# Nanobody variants against IorB

A lysine on a helix of indolepyruvate oxidoreductase subunit IorB marked the binding site, pairing its charge with an aspartate of the starting nanobody (VHH). Nearby lay a mixed surface of leucines, charged side chains and loops.

Target sequence: MEKLNIMIVGVGGQGTLLASRVLGNVAMKMDYDVKVSEVHGMAQRGGSVVTYVKLGDKVYSPIIEKGEADIIIAFEKLEALRWIEYLKEDGTLILNDQRIDPMPVITGKAKYPENIVKKIKNNYKNVISIDALQIAKECGNIKAVNTVLLGILAKSTSIGKEVWLESLKENVPAKALDVNLKAFEAGYSA

Starting nanobody: EVKLVESGGGLVQPGGSLRLSCAASGGIADAYLDGWYRQTPGKQRDLVADILSERLINYGDSVKGRFTISRDNTKNTVYLQMNSLKPEDTAVYYCAREDISLDPSKYDVSLYWGQGTQVTVSS

Modelled complex:
Amino acid sequence: MEKLNIMIVGVGGQGTLLASRVLGNVAMKMDYDVKVSEVHGMAQRGGSVVTYVKLGDKVYSPIIEKGEADIIIAFEKLEALRWIEYLKEDGTLILNDQRIDPMPVITGKAKYPENIVKKIKNNYKNVISIDALQIAKECGNIKAVNTVLLGILAKSTSIGKEVWLESLKENVPAKALDVNLKAFEAGYSA
Amino acid sequence: EVKLVESGGGLVQPGGSLRLSCAASGGIADAYLDGWYRQTPGKQRDLVADILSERLINYGDSVKGRFTISRDNTKNTVYLQMNSLKPEDTAVYYCAREDISLDPSKYDVSLYWGQGTQVTVSS
């Protein structure tokens, strides 16, 4: 039985909710105990979105503490930097190489940090950095970024690919299914 | 408003050591990326070292193994221990503090610089 502490981090509007629902459904299909909790609330415009997903034989607490995450899925680069201290030393960061400027940067009151991916890779061994937005565009829909990242997540676990695909089919609209399956396969093969 | 006050620069012989300090005051943020940069005349500021946490520290290639960045959060102070100094390390050293929390509800200015301190390594 796999025990996993997974953090999903990003900016409001990036589709982190679909990712957490698919992951929760996968855990249920595997007959795992699972707890899903949102820590910093959903901000409507450019705010941080953080979700803990804990799964295993028995889950006693919905909270992931610093250094306890097995996997972080970061939909945005600054969010990856913001939450990286939660990653285990041997944990995996799945990083979407995308920049979304928060309002202080847009208004010129702040600067977006430089060289985020390089700085993280210098200090953490298991970093999968990918331009998931570009991959989603090539699959036919930029909204499938979340599904590209789910494909990478699936490859990074011991949970069978078919379980992930079944969960995805149950959680996306029928008319979006073909694009989301393509996006998942692209992430899985990345 | 964040204010940075640097100290510890000076003249030192090759092979010597210096410890730079950067005392920060003001401002309220959840996370800071703190660092030291250096600049020689006619050149851009180069990263010497930065620190987000004890587990995320970066060094410029030319100073790895000789310089150590650290931070004491209780004193709100960032340090640069410079050992085995070389003439090539001669520069003005600047402390920088970058607010990476960037929460929309916190609109403070994100990047702050000290005034610089001269380090000269010569015989």

All structures here were computed, and every effect on binding was a prediction drawn from the modelled interface, with nothing measured. Residues were numbered sequentially along each chain, without an antibody scheme.

At the start, the nanobody's CDR2 lay against target L81, I84 and E85 and the stretch from K119 to Y124. CDR3 reached target L78, L81 and R82, along with P104, K111 and P113. Each trial was made from, and compared with, the best variant so far, called the working design.

## CDR2 along target K119 to Y124

In trial 1, N58S made for a much worse predicted binder. Binder N58 had rested against target K119 and hydrogen-bonded to target N122, whereas the serine variant could not be placed reliably. Serine is also polar, but it may have been too short to serve both neighbors.

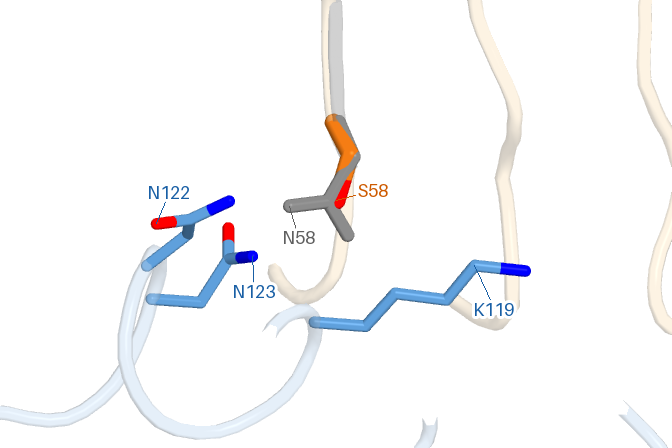
N58S laid onto the earlier design's pose, with the old side chain in gray, the new one in orange and target K119, N122 and N123 in blue. Dashes in these pictures mark polar contacts in a single prediction; a bond that most other predictions lack is treated as absent in the text.

For the L56I variant in trial 2, predicted binding deteriorated sharply. Binder L56 had packed against target I84, and with isoleucine the complex had no dependable arrangement. The two residues are equally large and both hydrophobic, which pointed to shape: a branch next to the backbone may have fitted this part of CDR2 poorly.

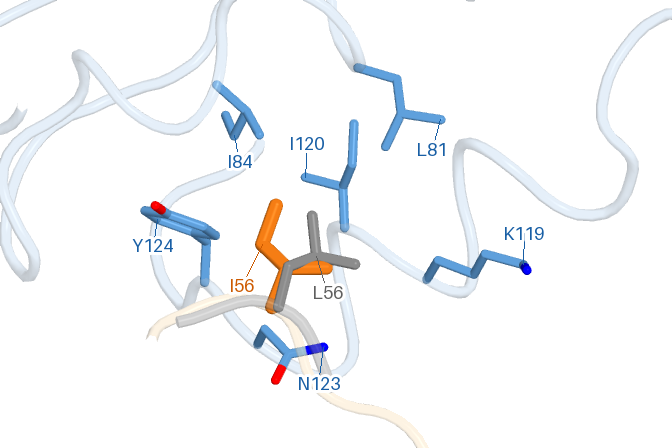
L56I among target L81, I84, I120, N123 and Y124.

The model suggested that R55K, in trial 3, hindered recognition of the target. Binder R55 had lain against target Y124, and the lysine variant's placement was uncertain. Since the positive charge was retained, the loss may have come from arginine's longer reach or its flat guanidinium group, which sits well on aromatic rings.

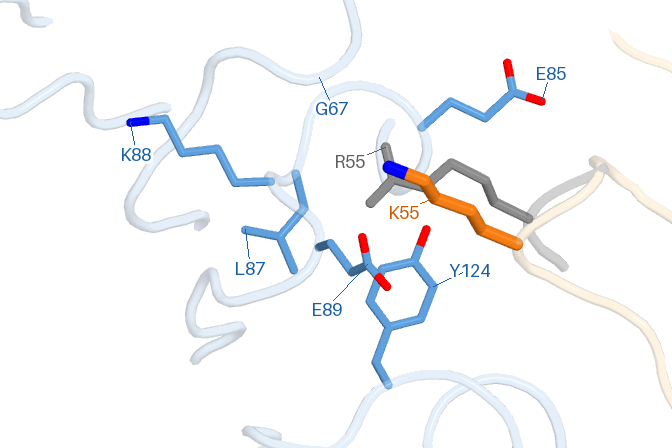
R55K near target L87, K88, E89 and Y124.

## The target helix from L78 to E85

In trial 4, I100E made for a worse binder in the prediction. Binder I100 had nestled against target L78 and L81, with its backbone hydrogen-bonded to target R82. The variant gave no trustworthy binding geometry. A carboxylate was probably costly to bury beside leucines, even with an arginine close by.

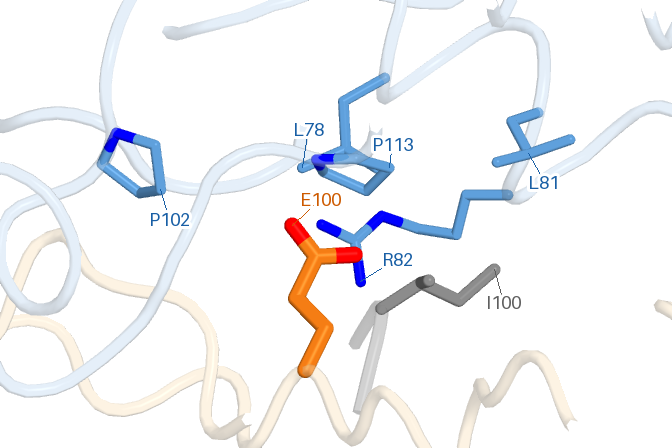
I100E laid onto the earlier design's pose, beside target L78, L81 and R82.

With S53K in trial 5, modelled binding fell steeply. Binder S53 had sat against target E85, but the lysine variant found no convincing position on the target. Although lysine could in principle pair with glutamate, the space may have admitted only a small side chain. The starting sequence remained the working design.

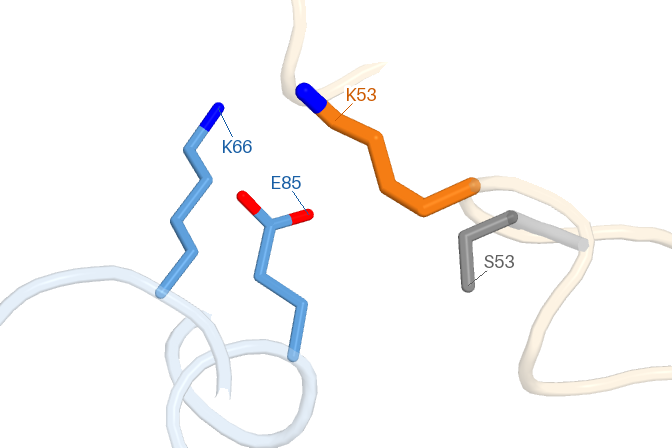
S53K with target K66 and E85.

## CDR3 across the target loops and R82

The model suggested that E98V, in trial 6, greatly enhanced recognition, and the variant became the working design. Binder E98 had packed against target P113, which valine only grazed. Elsewhere, the backbone of binder D108 gained a hydrogen bond to target R82 as that of binder I100 lost its own, and binder L52 came away from target L81.

Closer packing at the mutated position could not explain the gain. Removing a charge beside a nonpolar proline may have lowered the cost of shedding water, or allowed CDR3 to settle differently.

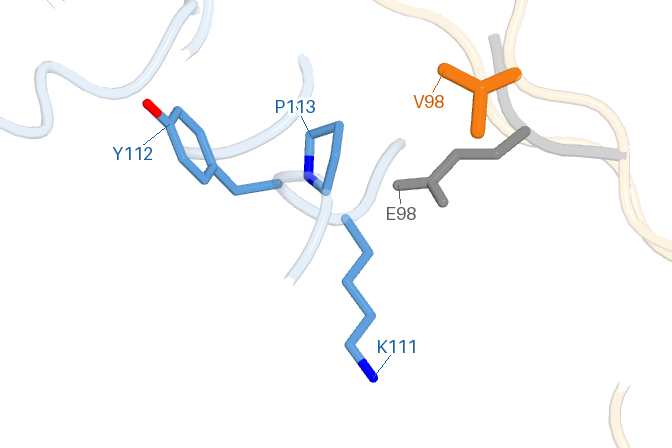
E98V beside target K111, Y112 and P113.

In trial 7, S105D+K106R made for a weaker predicted binder and was set aside. Binder S105 had brushed target G41, and aspartate brushed both G41 and M42. Binder K106 had lightly touched target S48, while arginine held no lasting contact. These faint contacts did not explain the loss, and the trial did not separate the mutations.

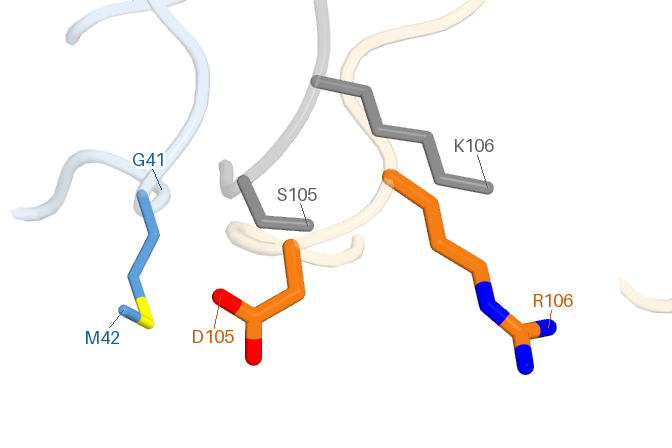
S105D+K106R near target G41 and M42.

For the S101P+K106R variant in trial 8, computed binding persisted about unchanged, and neither mutation was kept. Proline preserved the backbone hydrogen bond from binder position 101 to target R82, so the serine hydroxyl appeared dispensable. Binder R106 again had no stable partner, and binder Y107 lost its packing against target V11. Tolerance of K106R here cast suspicion on S105D in the previous trial, although neither was tested alone.

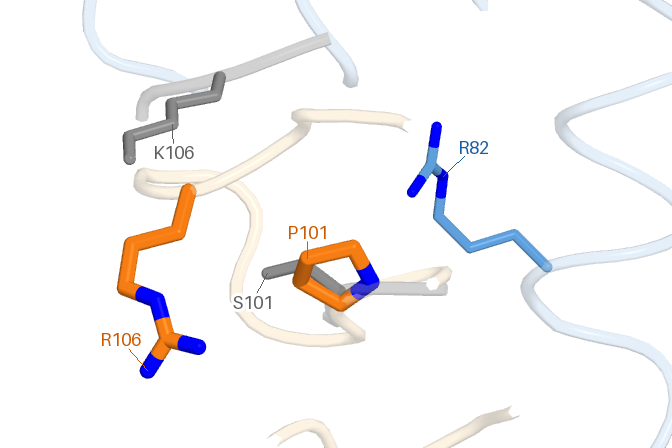
S101P+K106R with target R82.

## Around target K119, A110 and E89

The model suggested that D50G, in trial 9, severely hindered recognition. Binder D50 had formed a salt bridge with target K119, and glycine made no sustained contact with the target. Loss of the charge pair was the simplest explanation, though glycine could also have loosened the backbone.

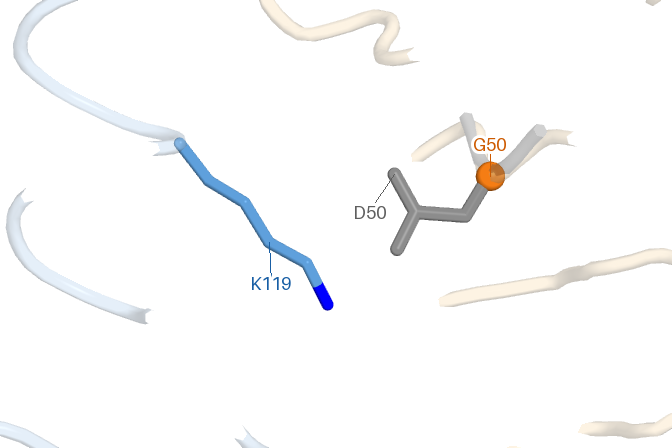
D50G opposite target K119.

In trial 10, S110R made for an essentially unchanged binder in the prediction and was not carried forward. Binder S110 had only skimmed target A110, and arginine found no regular partner. Binder P104 also stopped packing against target H40, at no evident cost. The long side chain was probably accommodated in solvent.

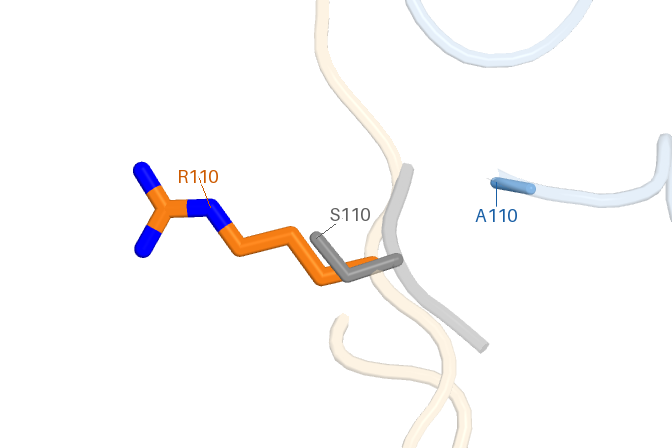
S110R beside target A110.

For the R55G variant in trial 11, predicted binding deteriorated greatly. In the working design, binder R55 had hydrogen-bonded to the backbone of target L87 and lain against target E89 and Y124. With glycine, the nanobody's position became uncertain. Together with the lysine result, this suggested that the site favored arginine's combination of reach, flat surface and hydrogen-bond donors.

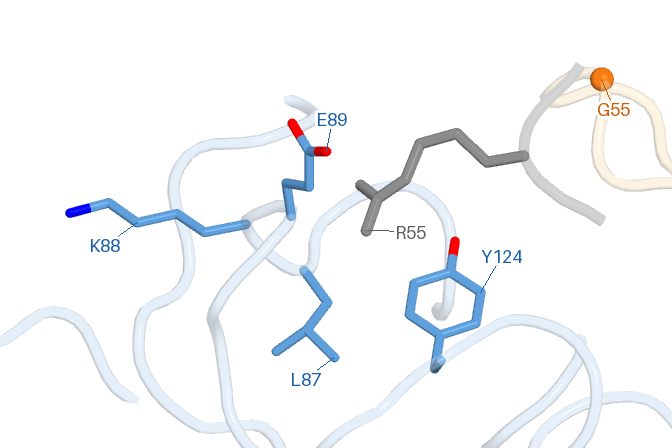
R55G laid onto the earlier design's pose, with target L87, K88, E89 and Y124.

## CDR1 beside target R82 and E85

The model suggested that A31V, in trial 12, enhanced recognition, and it joined E98V in the working design. Binder A31 had made glancing contact with target E85, and valine made similarly light contact with target R82. The clearer change was at binder L52, which now packed against target L81 and E85. The larger side chain may have helped indirectly, by positioning the neighboring CDR2.

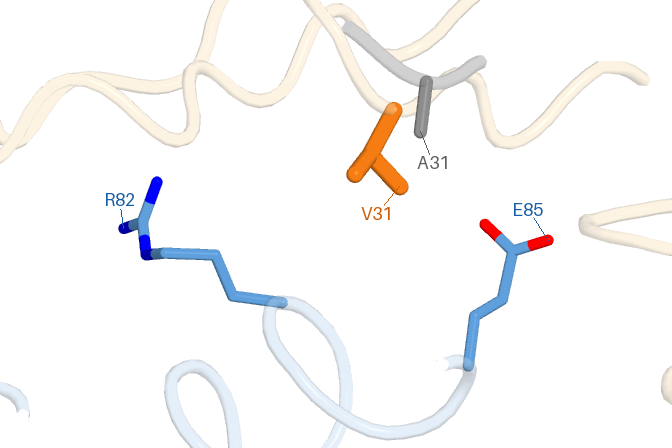
A31V near target R82 and E85.

## The base of CDR2 opposite target K119

In trial 13, D50E made for a binder of about the same predicted strength, so aspartate stayed. Glutamate retained the salt bridge to target K119 and also packed against it. Meanwhile, binder N58 lost its packing against that lysine, and binder L56 its packing against target I84. The longer acid seemed to preserve the charge pair while shifting its neighbors.

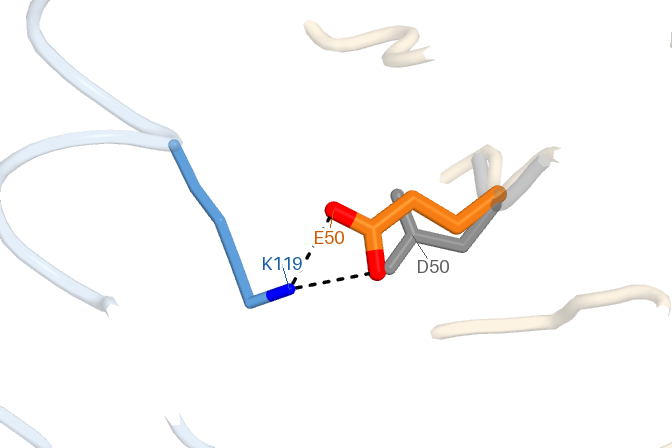
D50E with target K119.

With D50L in trial 14, modelled binding deteriorated sharply. Leucine lay against target K119 but could not form the salt bridge. Binder L56 left target I84, and a new backbone hydrogen bond between binder P104 and target G41 did not compensate. Across glycine, glutamate and leucine, only the acid was tolerated, implying that charge mattered more here than bulk.

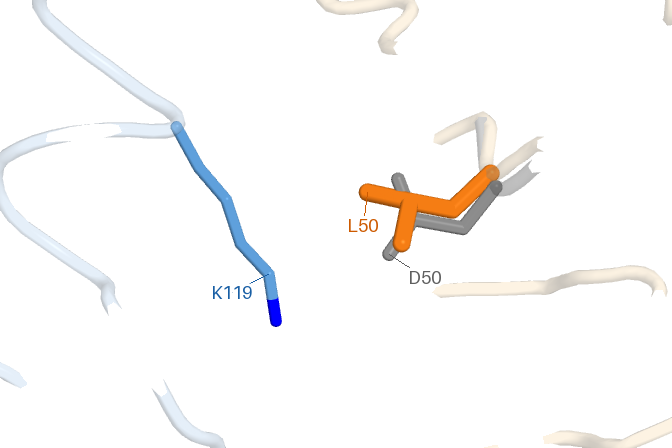
D50L with target K119.

## Target A110 to P113 and the L81 patch

The model suggested that L111S, in trial 15, improved recognition, and the mutation entered the working design. Binder L111 had leaned against target K111. Serine instead packed against target A110 and hydrogen-bonded to the backbone of target K111. A small hydroxyl group probably suited the loop's exposed main chain better than a bulky hydrocarbon did.

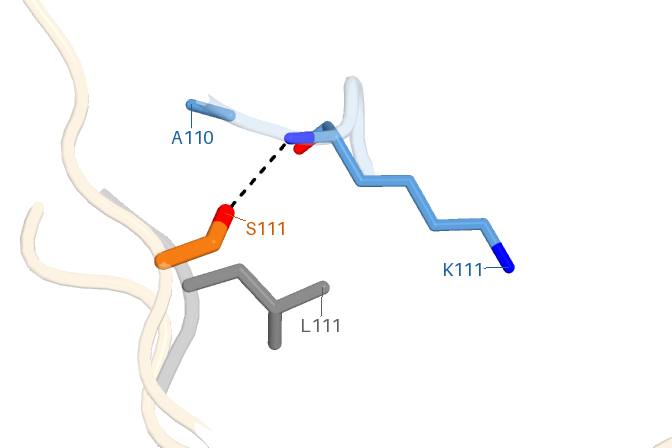
L111S beside target A110 and K111.

In trial 16, L52I made for a worse predicted binder, and leucine was retained. In the model of this working design, binder L52 only brushed target L81 and I84, whereas isoleucine packed against L81. The closer contact did not account for the loss. As at binder position 56, branching near the backbone may have been awkward for CDR2.

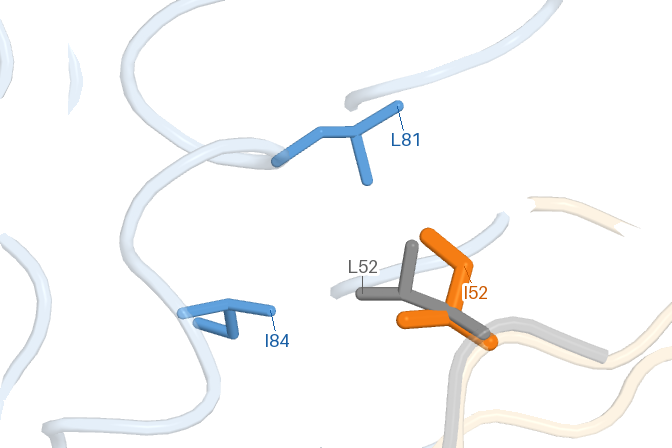
L52I near target L81 and I84.

For the Y32R+V98W variant in trial 17, predicted binding improved, and both mutations were kept. Neither tyrosine nor arginine at binder position 32 touched the target consistently. Where binder V98 had grazed target P113, tryptophan packed against it and hydrogen-bonded to the backbone of target K111. Binder D108 gained packing against target P104, binder V109 moved from target P102 to L78, and binder L56 lost its packing against target I84.

An indole can cover a proline ring and donate a hydrogen bond without bringing back the original glutamate's charge. That offered a plausible explanation, but no variant isolated either mutation, so the gain belonged to the pair.

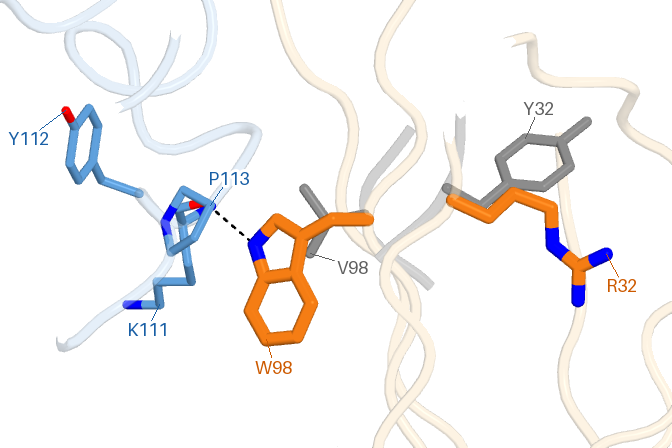
Y32R+V98W with target K111, Y112 and P113.

## The whole interface

The best design carried A31V+Y32R+E98W+L111S relative to the start and was predicted to bind far better, with a confidently modelled interface.

Final nanobody: EVKLVESGGGLVQPGGSLRLSCAASGGIADVRLDGWYRQTPGKQRDLVADILSERLINYGDSVKGRFTISRDNTKNTVYLQMNSLKPEDTAVYYCARWDISLDPSKYDVSSYWGQGTQVTVSS

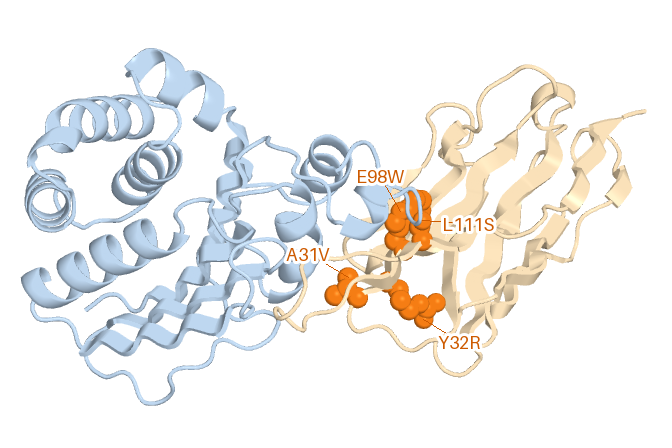
The final complex, with the target in pale blue, the binder in pale orange and the side chains that differ from the start as orange spheres.

In CDR2, the predictions favored an acid at binder position 50 for target K119, arginine at 55 for target E89, Y124 and the nearby backbone, and asparagine at 58 for target K119 and N122. They also preferred a small serine at binder 53 against target E85, and leucine over isoleucine at binder 52 and 56.

In CDR3, they favored an uncharged, hydrophobic residue at binder 98 beside target P113, with tryptophan ranking best in the company of binder R32. Isoleucine was preferred to glutamate at binder 100, and serine to leucine at binder 111, where it bonded to the target backbone. Binder L102 lay against target R82, W83 and Y86, while binder P104 and Y107 engaged the target's glycine-rich loop, though these positions were never varied. In CDR1, valine was preferred to alanine at 31.

The changes to avoid, by these predictions, were removing the charge at binder 50, replacing the arginine at 55, shortening 58, branching 52 or 56 next to the backbone, and placing a long cation at 53 or an acid beside target L78 and L81.